# Side-chain substitutions in a nanobody against a 2'-5' RNA ligase

The target is a 2'-5' RNA ligase from Micromonosporaceae.

Target sequence: MRTVELVCDPALEATVRAAWDRLAAVGLPSLARNIHPTNRPHLTLAAVDAFPPGAQARLAALCAAALPLPTHLDRITVLDGSAPLVWLVRPTPALTALHAGVWAVLSAAEGRRPWHEPGRWIPHLSLALRFRDADRRRARAVAGAARPTGAFVGARSYDGETRTVTALGG

Starting nanobody, numbered sequentially along the chain: QVQLQESGGGLVQPGGSLRLSCAASGFTDDVLLMSWVRQAPGEGREWVSSIDRDSGVTYYADSVKGRFTIARDNVKNTLYLLMDSLKSDDTAVYYCARFYSEDGKWSWGQGTQVTVSS

Structure prediction before any mutation:
């Protein structure tokens, strides 16, 4: 699996990591327990099995043109499917346009994940990978009720087979 | 519970215009984003346009930019798509969608058919 991901400015990243820590401190599921060096708060724009030829350069150019991207987190919730606990990222038209561009660059990609399709994609920063929906309100009380602001300032691709990241444009 | 109902589709000649509407009922305080998405026969869904509910900032897919206009009326709880200079490639079922932050879910309408044929 290969992803296209945005990473936060340092202050917003610290805010999200603090929420991870607060969840772990009370025994709730949390990404704070993942100690791998590549683990950091991020927004996934798309996931595929493999990039088509030339896609990495085109993705880097697209992200460089859009970044830095001001962002506003909304509330914490549990999404459908694998039931991740997430901090929602406000789906502004600027973010939606970047995502649509990424989706189009990857149109020939092998194994493009359908939940990133426009109109179905829900921008978010993960706080935990499996979370009981019944605990959603407790998670908000513990991790934070604020709706912080900041910016996405970088882009990367994560390779799930090698567990490595590659900067996209810088 | 929120219900979305599209209307305004139909048969139109190339170069023609249509206005799609999407009326919503029910509680809507936590809507963040409203979108139009279309699906042509035998194809996947294609994002068309989005509008931020609160700020009114808009975006368009390149294929429709300059020809389509998204608008919302928050008082009537209605989303619009004004389509001008229609082409045969615009033939599709058009869906409105709304994302609700409290539930963590998109809600979808039933769709309205737009057919552009000479």
């Amino acid at each position: 699996m290969r992803t296209v991901e945005l990473v936060c400015d340092p202050a917003l990243e610290a805010t999200v990591r603090a929420a991870w820590d607060r969840l772990a401190a009370v025994g709730l599921p949390s990404l704070a327990r993942n100690i791998h060096p590549t683990n950091r708060p991020h927004l996934t724009l798309a996931a595929v099995d493999a990039f088509p030829p030339g896609a990495q350069a085109r993705l880097a150019a697209l992200c460089a043109a859009a970044l830095p991207l001001p962002t506003h987190l909304d509330r914490i919730t549990v999404l459908d499917g694998s039931a991740p606990l997430v901090w929602l990222v406000r789906p502004t038209p600027a973010l939606t346009a970047l995502h649509a561009g990424v989706w189009a660059v990857l149109s020939a990609a092998e194994g493009r994940r359908p939940w990133h399709e426009p109109g179905r994609w829900i921008p978010h920063l993960s706080l935990a990978l499996r979370f009981r929906d019944a605990d959603r309100r407790r998670a908000r009380a513990v991790a934070g009720a604020a709706r912080p602001t900041g910016a996405f300032v970088g882009a990367r691709s994560y390779d799930g087979e090698t567990r490595t990241v590659t900067a996209l444009g810088g | 519970q929120v219900q979305l109902q599209e209307s305004g589709g139909g048969l139109v000649q190339p170069g023609g215009s249509l206005r799609l509407s999407c009326a919503a009922s029910g509680f809507t305080d936590d809507v963040l984003l409203m979108s139009w998405v279309r699906q042509a026969p035998g194809e996947g869904r294609e994002w068309v346009s989005s509008i931020d509910r609160d700020s009114g900032v808009t975006y368009y897919a390149d294929s429709v930019k300059g020809r389509f206009t998204i608008a919302r009326d928050n008082v009537k709880n209605t989303l619009y798509l004004l389509m001008d200079s229609l082409k045969s490639d615009d033939t599709a079922v058009y869906y409105c969608a709304r994302f609700y932050s409290e539930d963590g879910k998109w809600s979808w309408g039933q769709g309205t058919q737009v057919t552009v044929s000479s």

All structures and binding effects here are computed predictions that only experiments could confirm.

## Round 1: isoleucine in place of Phe99

The binder's Phe99, in CDR3, rests against target Leu88 and Ile122. With isoleucine here, the design ranks far lower than its parent, the starting nanobody. The model cannot place it reliably, which suggests that a branched aliphatic group does not replace the ring's reach and flat face.

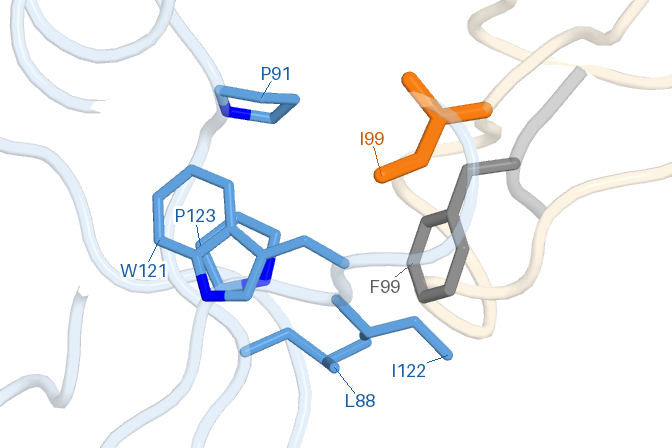
Isoleucine in place of Phe99, with the old side chain gray, the new one orange, and target residues including Leu88 and Ile122 blue. Dashes in these pictures mark polar contacts in a single prediction; some don't hold up in repeat predictions, and the text doesn't count them.

## Round 2: isoleucine in place of Tyr59

Tyr59 in CDR2 lies against target Pro93, Ala94 and Ala97. The substitution ranks lower. Isoleucine keeps Pro93 and Ala97 but loses Ala94, and binder Ser101 lets go of target Arg75. The smaller side chain probably covers less surface and alters how the binder sits.

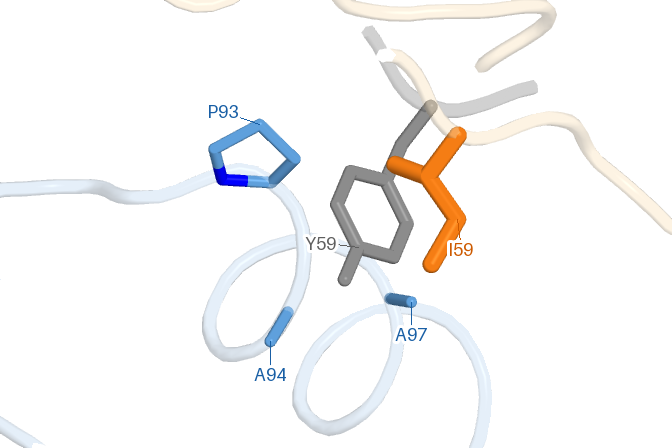
Isoleucine in place of Tyr59, beside target Pro93, Ala94 and Ala97.

## Round 3: asparagine in place of Ser101

Ser101 in CDR3 touches target Arg75 and hydrogen-bonds to it. By the model, the asparagine variant is far less likely to bind. No dependable complex emerges, so a poor fit of the amide is only a guess.

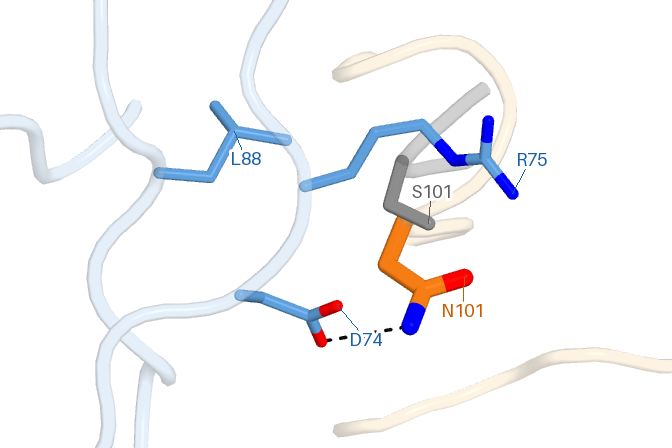
Asparagine in place of Ser101, near target Asp74, Arg75 and Leu88.

## Round 4: leucine in place of Trp106

CDR3's Trp106 covers target Gly119, Arg120 and Ile122 and hydrogen-bonds to the backbone of Trp121. Leucine ranks far lower, with no settled binding mode. It has neither the indole's broad surface nor its NH donor, and either loss could matter.

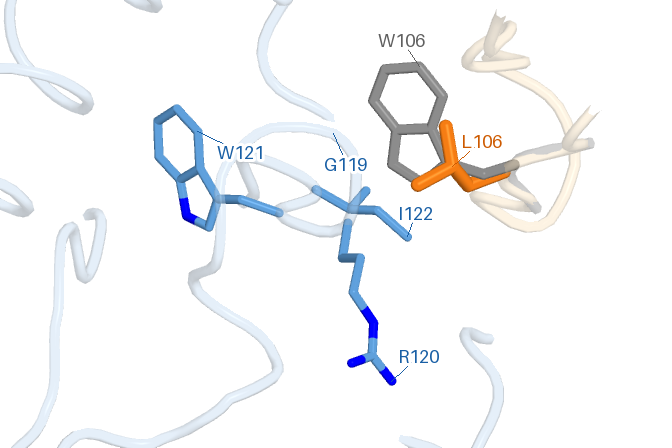
Leucine in place of Trp106, overlaid on the parent's pose beside target Gly119, Arg120, Trp121 and Ile122.

## Round 5: aspartate in place of Ser101

This substitution puts an acid where serine hydrogen-bonds to target Arg75. The design ranks lower. Yet aspartate forms a salt bridge with Arg75, touches target Leu88 and makes a backbone hydrogen bond to target Thr77. These favorable-looking contacts do not explain the drop.

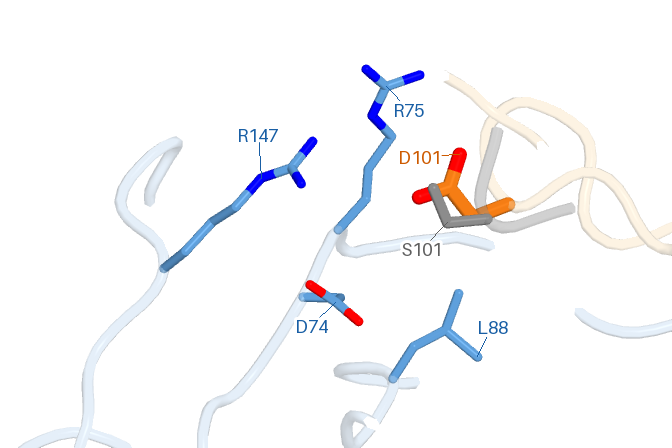
Aspartate in place of Ser101, with target Asp74, Arg75, Leu88 and Arg147.

## Round 6: serine in place of Trp106

A small polar side chain replaces the indole lying along the target loop from Gly119 to Ile122. The model finds binding far less likely and offers no trustworthy placement. As with leucine, the likely reason is that this parent depends on the large ring.

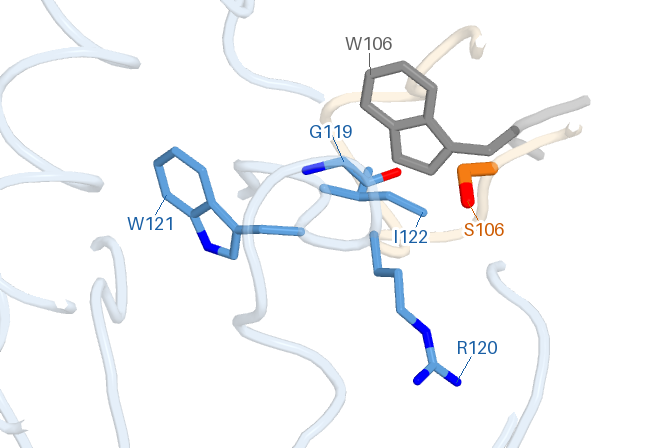
Serine in place of Trp106, overlaid on the parent's pose beside target Gly119 through Ile122.

## Round 7: lysine in place of Glu102

Glu102 in CDR3 forms salt bridges with target Arg75 and Arg140, plus backbone hydrogen bonds to Thr77 and Arg140. Reversing its charge ranks lower. Lysine only grazes Arg75, and binder Ser101 loses its hydrogen bond there, plausibly because the arginines repel another positive charge.

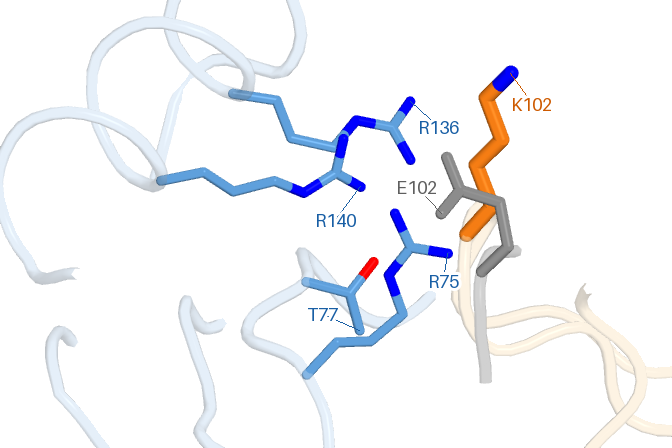
Lysine in place of Glu102, among target Arg75, Thr77, Arg136 and Arg140.

## Round 8: tryptophan in place of Asp52

Asp52 in CDR2 makes a salt bridge with target Arg90 and touches Pro93. With tryptophan, the design ranks far higher and becomes the parent.

The ring gives up both contacts and settles against target Pro91 and Pro123, while binder Lys105 leaves target Asp80. Proline rings offer nonpolar surface, and covering it may be worth more than a salt bridge that competes with water.

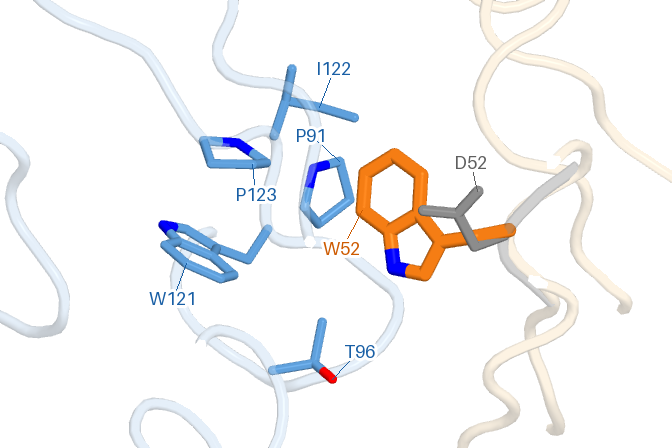
Tryptophan in place of Asp52, with the old binder overlaid on the new pose near target Pro91, Trp121 and Pro123.

## Round 9: leucine in place of Glu102

In the Trp52 parent, Glu102 pairs with target Arg75, Arg136, Arg137 and Arg140. Leucine makes binding less likely, by the model. It still touches Arg75 and keeps the backbone hydrogen bonds to target Thr77, Arg136 and Arg140, but the salt bridges vanish. Together with the lysine result, this points to the value of the negative charge itself.

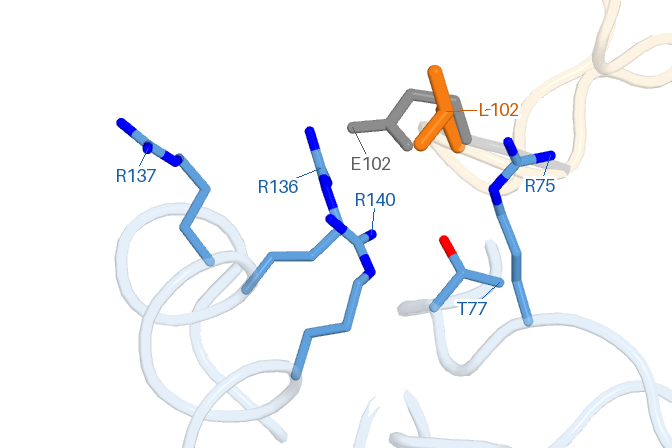
Leucine in place of Glu102, facing target Arg75, Arg136, Arg137 and Arg140.

## Round 10: proline in place of Gly104

Gly104 in CDR3 hydrogen-bonds through its backbone to target Thr77. The proline variant ranks far lower, and its position on the target is uncertain. Proline removes the backbone NH and restricts the chain's angles, either of which could disrupt this loop.

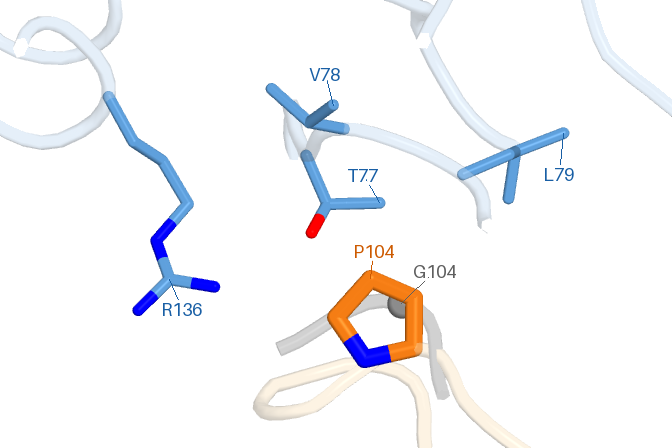
Proline in place of Gly104, near target Thr77, Val78, Leu79 and Arg136.

## Round 11: glutamine in place of Gly104

Glutamine adds a flexible side chain at the same backbone contact with target Thr77. It too ranks far lower, without a credible complex. Since glutamine retains the NH, the trouble more likely involves crowding or a backbone shape that favors glycine.

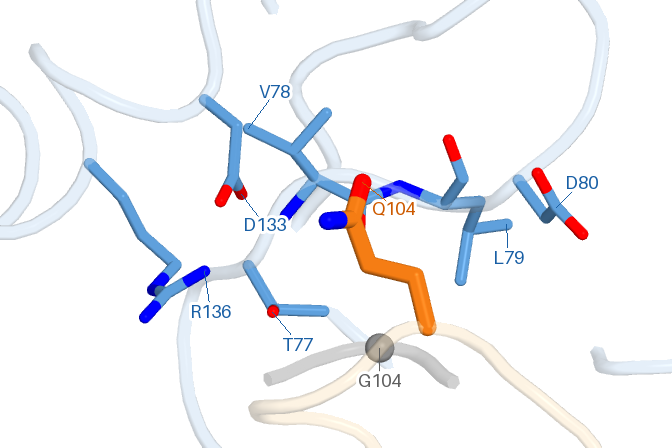
Glutamine in place of Gly104, near target Thr77, Asp80, Asp133 and Arg136.

## Round 12: leucine in place of Trp52

The parent's Trp52 sits against target Pro91 and Pro123. By the model, the leucine variant is more likely to bind, and it is carried forward as the parent.

Leucine keeps only Pro91. Elsewhere, binder Trp47 gains target Arg120, and binder Lys105 reaches target Asp80 and hydrogen-bonds to the Val78 backbone. A smaller hydrophobic group may preserve the benefit over aspartate while letting the rest of the binder sit closer.

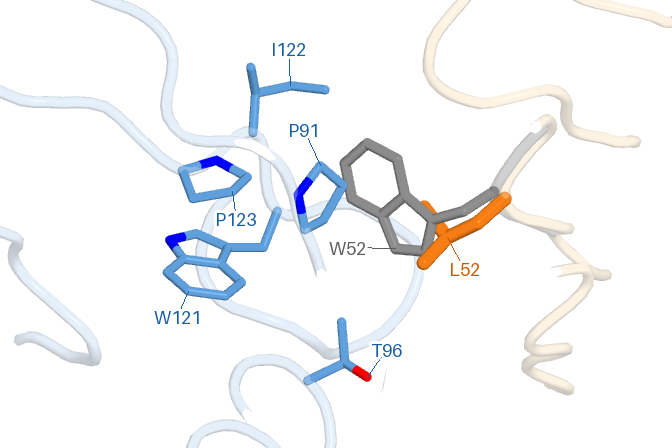
Leucine in place of Trp52, beside target Pro91, Trp121 and Pro123.

## Round 13: arginine in place of Leu33

Leu33 in CDR1 only brushes target Gly119, Trp121 and Ile122. Arginine ranks lower. It hydrogen-bonds to the target backbone at Pro118, Gly119 and Trp121, while at target Arg75 binder Asp30 gains a salt bridge and Ser101 loses its hydrogen bond. The cost of stripping water from a charged group may outweigh the new bonds.

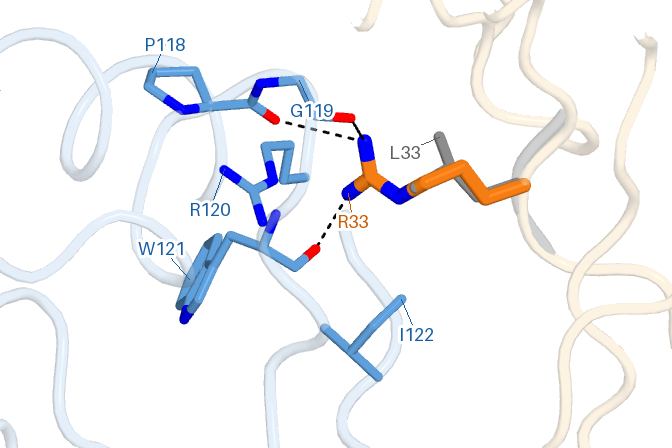
Arginine in place of Leu33, along target Pro118 through Ile122.

## Round 14: threonine in place of Val57

Val57 in CDR2 contacts target Pro93. The ranking is essentially unchanged with threonine, so the parent keeps valine. Threonine merely skims target Thr96, and binder Asp30 gains a salt bridge with target Arg75. The Pro93 contact may be minor, or its loss may be offset.

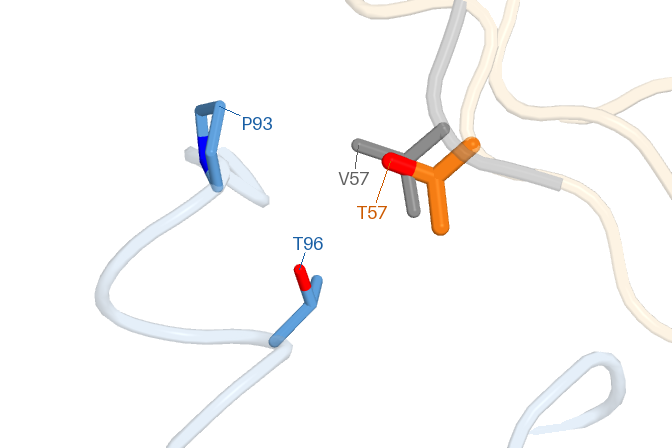
Threonine in place of Val57, near target Pro93 and Thr96.

## Round 15: glutamate in place of Gly104

Here an acid replaces the glycine whose backbone bonds to target Thr77. The model judges binding far less likely and finds no convincing arrangement. With rigid, neutral polar and acidic replacements all faring alike, a need for glycine's size or flexibility is the simplest reading.

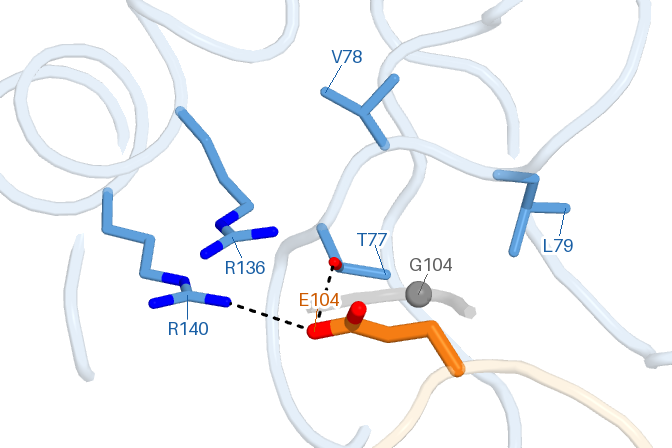
Glutamate in place of Gly104, with target Thr77, Arg136 and Arg140.

## Round 16: histidine in place of Tyr59

In the current parent, Tyr59 lies against target Pro118 and Gly119, a different patch from the one it starts on. Histidine ranks lower. It touches the same residues, so the contacts leave the result unexplained, though its smaller ring may cover them less well.

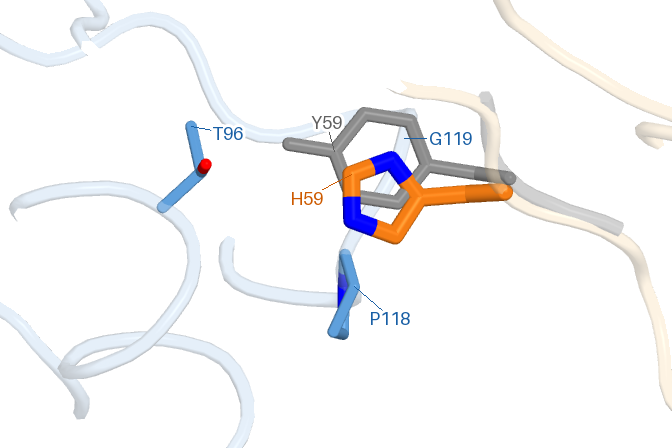
Histidine in place of Tyr59, beside target Thr96, Pro118 and Gly119.

## The resulting design and what the target wants

The best design is the round 12 parent. It differs from the start only by leucine in place of Asp52, ranks far higher, and has a confidently predicted interface.

Final sequence: QVQLQESGGGLVQPGGSLRLSCAASGFTDDVLLMSWVRQAPGEGREWVSSILRDSGVTYYADSVKGRFTIARDNVKNTLYLLMDSLKSDDTAVYYCARFYSEDGKWSWGQGTQVTVSS

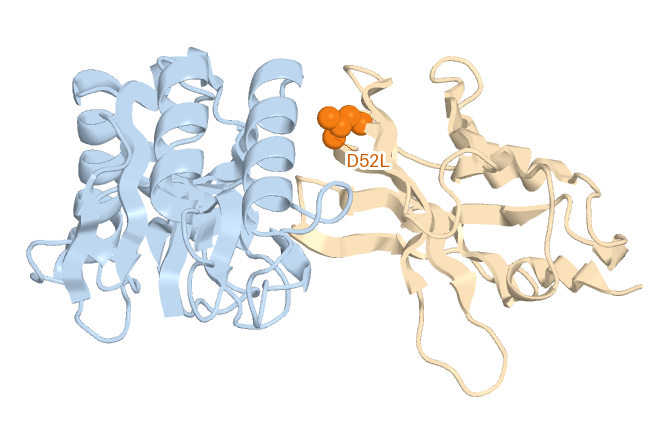
The whole final complex, with the target pale blue, the binder pale orange and its Leu52 side chain as orange spheres.

In CDR3, the predictions favor glutamate at 102 facing target Arg75, Arg136, Arg137 and Arg140, with serine at 101 and glycine at 104 making backbone hydrogen bonds to target Thr77. They also favor phenylalanine at 99, against target Leu79, Leu88 and Ile122. Binder Lys105 pairs with target Asp80 and Asp133, although no substitution tests it. Trp106 matters in the starting nanobody but is not among the final contacts, so keeping it is prudent while its role there is uncertain.

In CDR2, the predictions favor a hydrophobic residue at 52 against target Pro91, with leucine ahead of tryptophan, and tyrosine at 59. Position 57 accepts valine or threonine.

The predictions weigh against replacing Gly104, removing the charge at 102, shrinking the tested aromatics at 59, 99 and 106, or introducing asparagine or aspartate at 101 or arginine at 33. Those last two substitutions add polar contacts and still rank lower, so new bonds alone are a poor guide to predicted binding.